The starting design was a 115-residue nanobody (VHH) modelled against bacterial ribonuclease 3, with all three of its CDR loops resting on a mostly helical surface. All structures and binding outcomes described here came from computation, and none was measured.

Target sequence: MGLDESEILLDQLLQEFGIKPLNIHIYRQAMTHSSFLNEQGLPSWEGNERLEFLGDAVIGLVVTEALYQHYPEKREGELSKIKSVLVSRATLAGCSREIGLSRPLKLGIGETKSGGKGRQSILAAIFESFVGALYLDLGFETARDYILRHLEPSMQRLGESDTAQDDKSRLQEMIQRRTGQIPRYRVIRSEGPDHEKWFEVEVSLRGVTLARGEGSSKKKRRTEFGPQCTSVPRPAG

Starting nanobody: QLQLVESGGGLVQAGGSMRLSCAASRNVLFLTLGWHRQAPGKQRELVAKIYGSETDYADSVKGRFTISRDNTKNTVYLQMNSLKVEDTAVYYCAANSFSTRKEYWGQGTQVTVSS

Residues are numbered sequentially along each chain, not by an antibody scheme. In CDR1, Phe30 lay against the target's Leu67, His70, Tyr71 and Met155, while the backbones of Asn27 and Leu29 hydrogen-bonded to target Gln156. CDR2 met the target at Gln69 and His70. In CDR3, Ser97, Phe98 and Ser99 all formed hydrogen bonds with target Glu152. Each mutant was compared with the parent, meaning the best design up to that point.

## Mutant 1: R101P

R101P left predicted affinity essentially unchanged. Arg101 in CDR3 had rested against target Arg149, bringing two positive charges together. Proline made no lasting contact, and the nanobody shifted, with its Asn27 now leaning on target Glu160. Lost packing and relieved repulsion may have cancelled out. The parent was kept.

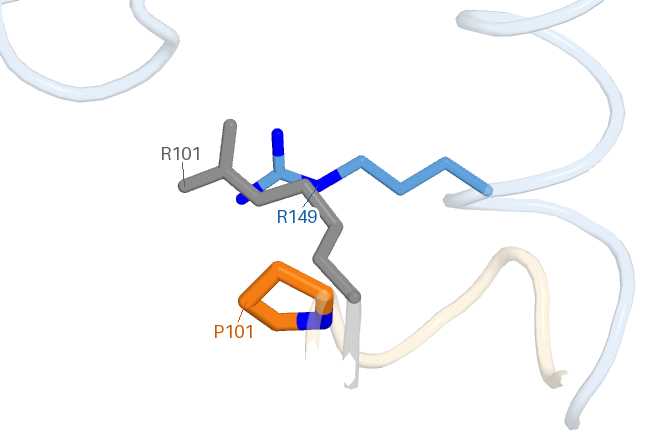
R101P beside target Arg149, with the old side chain in gray, the new one in orange and the target in blue. Throughout, dashed lines are the polar contacts of just the one model drawn; the discussion ignores those that don't recur across predictions.

## Mutant 2: G52Y

The calculation disfavored G52Y. Gly52 in CDR2 had only grazed target Gln69 and His70, and with tyrosine there the nanobody could not be placed reliably. Possibly a ring did not fit, or the loop needed the backbone freedom of glycine, which was retained.

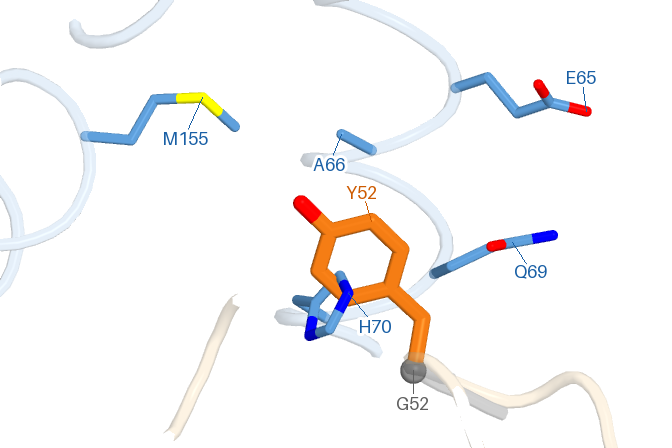
G52Y overlaid on the parent's pose, with target Glu65, Ala66, Gln69, His70 and Met155.

## Mutant 3: F98Y

F98Y increased predicted affinity. Like phenylalanine, tyrosine at this CDR3 position packed against target Asp145 and Leu148 and bonded to Glu152 through its backbone. It gave up contact with target Arg149 but gained a hydrogen bond to Arg144, suggesting that the added hydroxyl had found a useful partner. The nanobody's Ser53 also gained a hydrogen bond to target Gln69. This mutant became the parent.

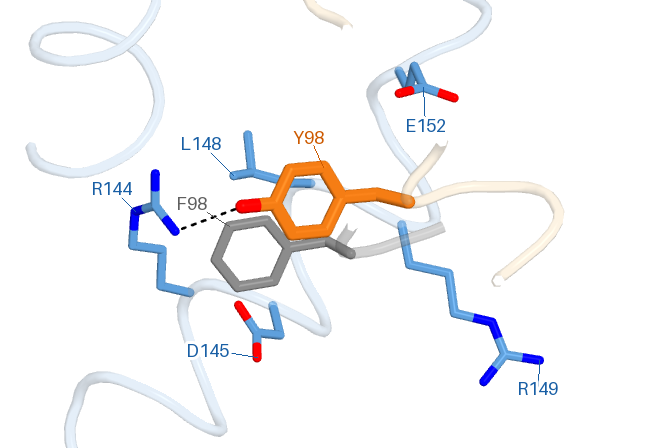
F98Y among target Arg144, Asp145, Leu148, Arg149 and Glu152.

## Mutant 4: F30Q

The F30Q mutant was expected to be a much weaker binder. In the parent, Phe30 of CDR1 nestled among target Ala66, Leu67, His70, Tyr71, Met155 and Gln156, bridging two stretches of the chain. Glutamine yielded no dependable binding arrangement, probably because a flexible, polar amide could not replace a ring in these largely nonpolar surroundings. Phe30 stayed.

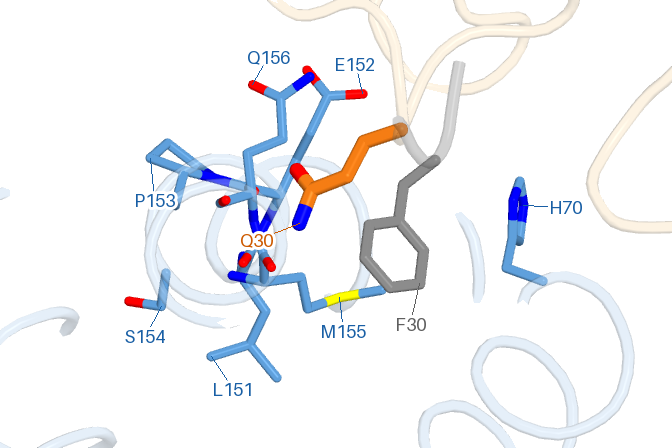
F30Q overlaid on the parent's pose, with target His70 and the stretch from Leu151 to Gln156.

## Mutant 5: L29V

Predicted affinity fell sharply with L29V. Leu29 in CDR1 had touched target Gly159 and made a backbone hydrogen bond to Gln156, whereas the mutant's placement was uncertain. Valine is shorter and branches next to the backbone, so it may have disturbed the loop that presented Phe30, though the contacts alone did not explain so large a loss. The mutation was dropped.

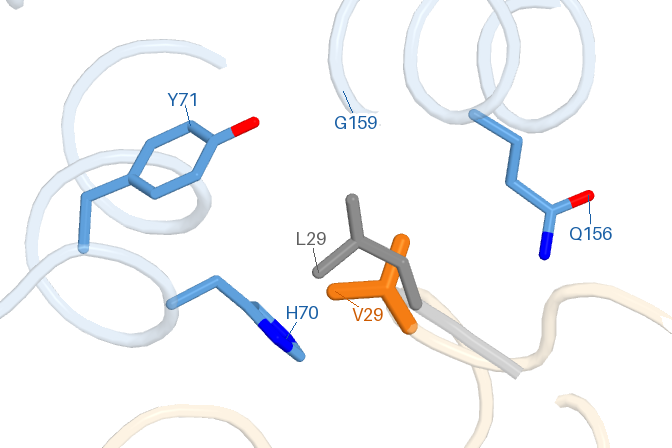
L29V overlaid on the parent's pose, with target His70, Tyr71, Gln156 and Gly159.

## Mutant 6: S53Q

S53Q was favored by the calculation. Ser53 in CDR2 had bonded to target Gln69 through both its backbone and its hydroxyl. Glutamine kept the bond between the two backbones, made another from its backbone to the Gln69 side chain, and reached target Pro72. That combination apparently outweighed the loss of the hydroxyl, and S53Q was carried forward alongside F98Y.

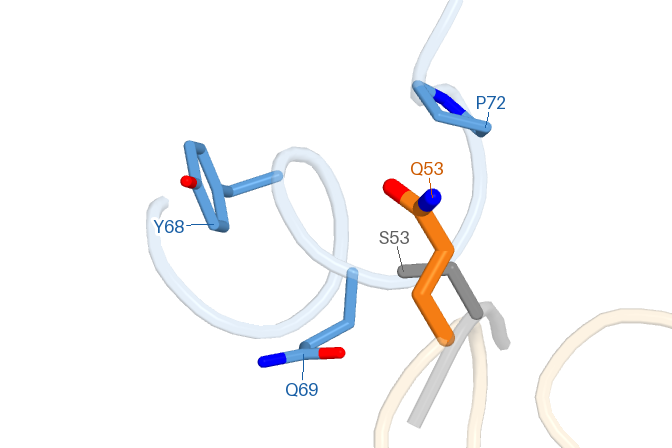
S53Q next to target Tyr68, Gln69 and Pro72.

## Mutant 7: Y51F

With Y51F, predicted affinity decreased. Tyr51 in CDR2 had lain against target Gln69 and His70; phenylalanine kept His70 but exchanged Gln69 for Ala66. Elsewhere, the nanobody's Leu29 gained contact with target Gly159, and its Glu54 came near the similarly charged target Glu65. The hydroxyl had shown no hydrogen bond to the target, so any benefit may have come from its added bulk or its effect on ring position. The parent was unchanged.

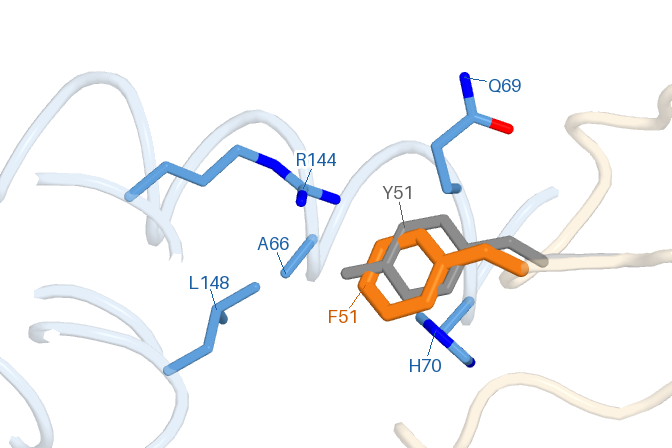
Y51F with target Ala66, Gln69, His70, Arg144 and Leu148.

## Mutant 8: S97R

S97R was expected to give a weaker binder. In CDR3, the hydrogen bond from Ser97 to target Glu152 became a salt bridge, but the nanobody's Leu31 lost its packing on Glu152 and its Tyr51 lost contact with target Gln69. Fitting a long arginine beside an already well-surrounded glutamate probably cost more than the charge pair returned. Serine was retained.

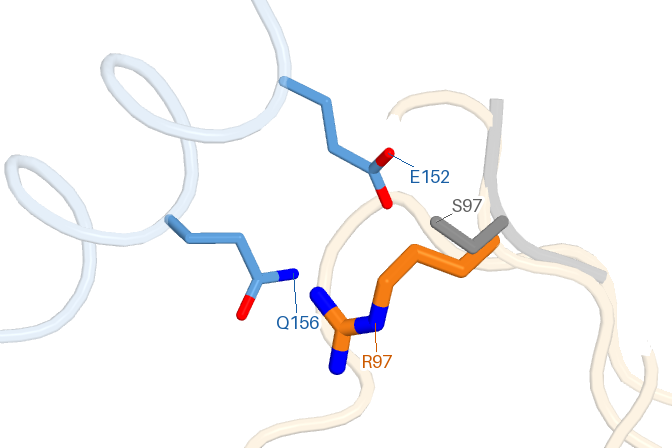
S97R near target Glu152 and Gln156.

## Mutant 9: N27T

The calculation rated N27T about level with the parent. Asn27 in CDR1 had made a backbone hydrogen bond to target Gln156, and threonine packed against that residue instead. The nanobody moved, bringing its Leu29 onto target Gly159. The exchange seemed roughly even and was not carried forward.

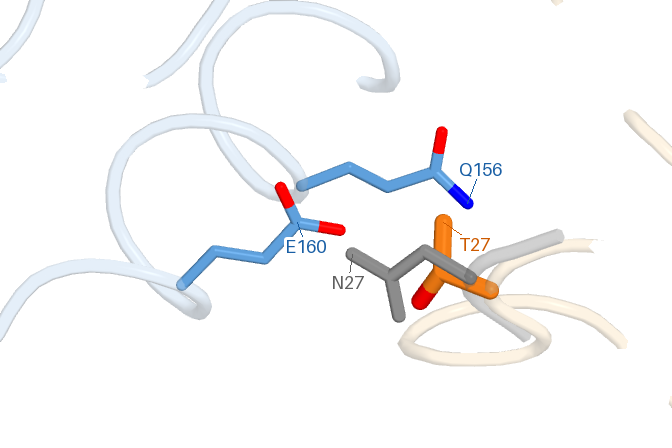
N27T beside target Gln156 and Glu160.

## Mutant 10: Q53K

Q53K lowered predicted affinity. Lysine preserved the contact with target Pro72 and the bond to the Gln69 backbone, but the second hydrogen bond to Gln69 disappeared, as did the packing of nanobody Tyr51 on that residue. Reaching Pro72 therefore seemed insufficient without a close fit of CDR2 around Gln69. Glutamine stayed.

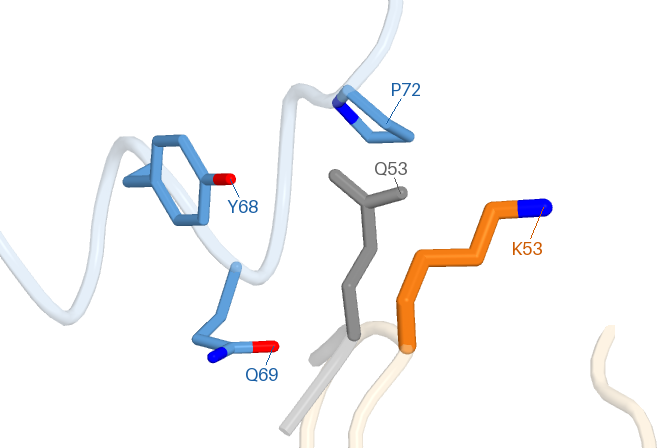
Q53K with target Tyr68, Gln69 and Pro72.

## Mutant 11: Y51Q

Y51Q was strongly disfavored by the calculation. Tyr51 had laid its ring against target Gln69 and His70, and without it no convincing complex emerged. Phenylalanine had cost less, which suggested that the aromatic ring mattered more at this CDR2 position than a polar group did. The parent was kept.

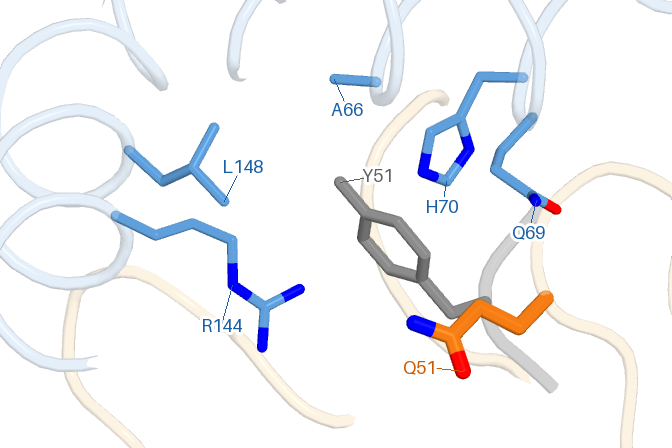
Y51Q overlaid on the parent's pose, with target Ala66, Gln69, His70, Arg144 and Leu148.

## Mutant 12: L31F

The L31F mutant was expected to bind more weakly. Leu31 in CDR1 had packed against target Glu152, whereas phenylalanine only brushed Gln156. The nanobody's Asn27 and Leu29 lost their backbone bonds to target Gln156, and its Phe30 lost contact with target Ala66. New hydrogen bonds, from Leu29 and Tyr51 to target His70 and from Gln53 to the backbone of target Tyr68, did not compensate. The larger ring probably unseated CDR1, and it was not adopted.

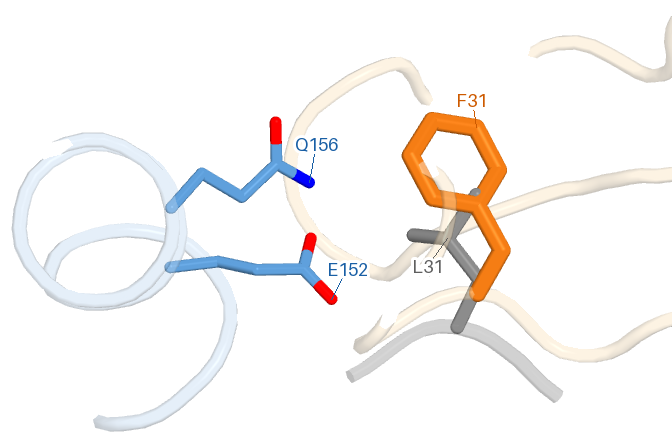
L31F near target Glu152 and Gln156.

## Mutant 13: Q53G

Predicted affinity decreased with Q53G. Glycine kept the bond to the backbone of target Gln69 but lost the second hydrogen bond and the Pro72 contact. The nanobody repositioned, losing backbone bonds from its Phe30 to target His70 and from its Glu54 to target Gln69. Removing the side chain may have loosened CDR2 as well as reducing its contact surface. Gln53 remained.

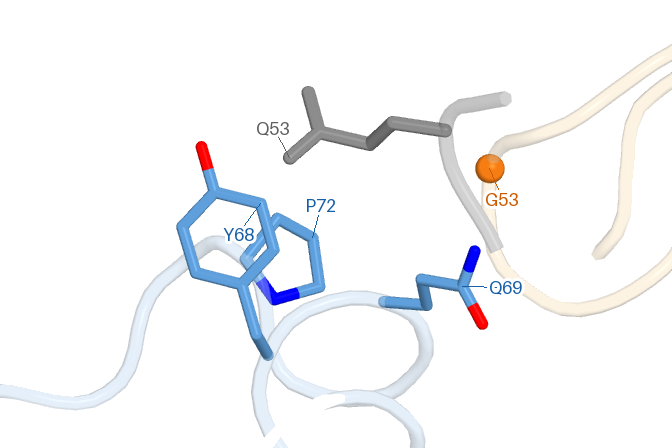
Q53G beside target Tyr68, Gln69 and Pro72.

## Mutant 14: N96Y

N96Y was expected to make a stronger binder. Neither asparagine nor tyrosine at this CDR3 position touched the target consistently, and the only new feature was the approach of nanobody Glu54 to target Glu65, a pairing of like charges. The contacts did not explain the gain, although an effect on loop shape was possible. N96Y joined F98Y/S53Q in the parent.

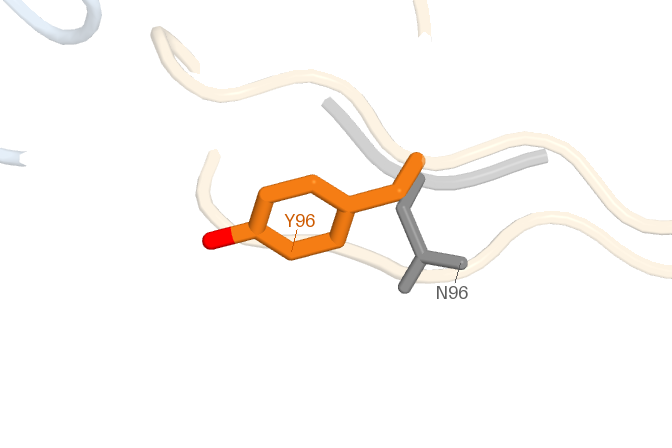
N96Y, with no target residue close enough to be drawn.

## Mutant 15: Y51W

Y51W raised predicted affinity. Tryptophan kept tyrosine's contacts with target Gln69 and His70 and, as the nanobody shifted, added Ala66 and Leu148. Its broad indole let CDR2 span two helical segments. A preference for a large aromatic side chain would fit the whole series here, in which tryptophan led tyrosine, then phenylalanine, then glutamine. The mutation was kept.

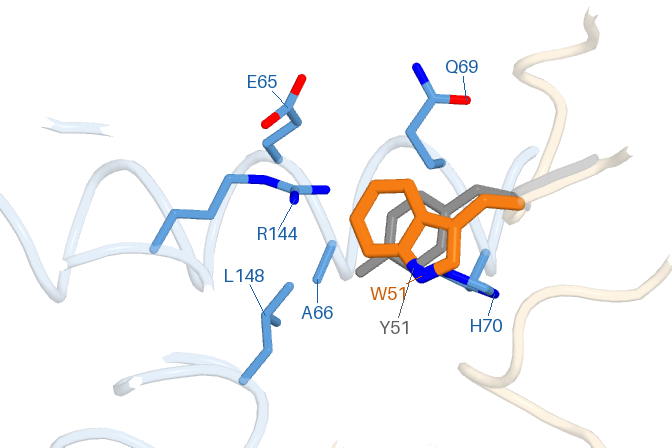
Y51W among target Glu65, Ala66, Gln69, His70, Arg144 and Leu148.

## The final design and the target's preferences

The best design was Y51W/S53Q/N96Y/F98Y. It was expected to be a much stronger binder than the starting nanobody, and its interface was modelled with confidence.

Final nanobody: QLQLVESGGGLVQAGGSMRLSCAASRNVLFLTLGWHRQAPGKQRELVAKIWGQETDYADSVKGRFTISRDNTKNTVYLQMNSLKVEDTAVYYCAAYSYSTRKEYWGQGTQVTVSS

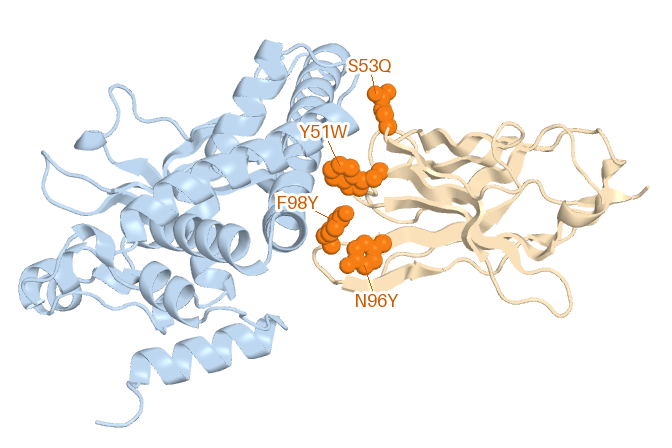
The whole final complex, with the target in pale blue, the nanobody in pale orange and the side chains that differ from the start as orange spheres.

The predictions favored a binder with two aromatic anchors around target His70: phenylalanine at position 30, extending to the target's Leu67, Tyr71 and Met155, and tryptophan at 51, reaching its Ala66 and Leu148. Beside them, glutamine at binder position 53 suited target Gln69 and Pro72, and tyrosine at 98 combined packing with a hydrogen bond to target Arg144. Target Glu152 was held by the binder's Leu31, Ser97, Ser99 and Tyr98 backbone, and target Gln156 by the CDR1 backbone. Tyrosine was also favored at binder position 96, for no reason visible at the interface.

On the binder, the predictions argued against replacing either anchor with glutamine, trimming Leu29 to valine or Tyr51 to phenylalanine, and putting lysine or glycine at 53. They also disfavored the bulkier residues tried at 31, 52 and 97, even where the mutant gained new hydrogen bonds or a salt bridge.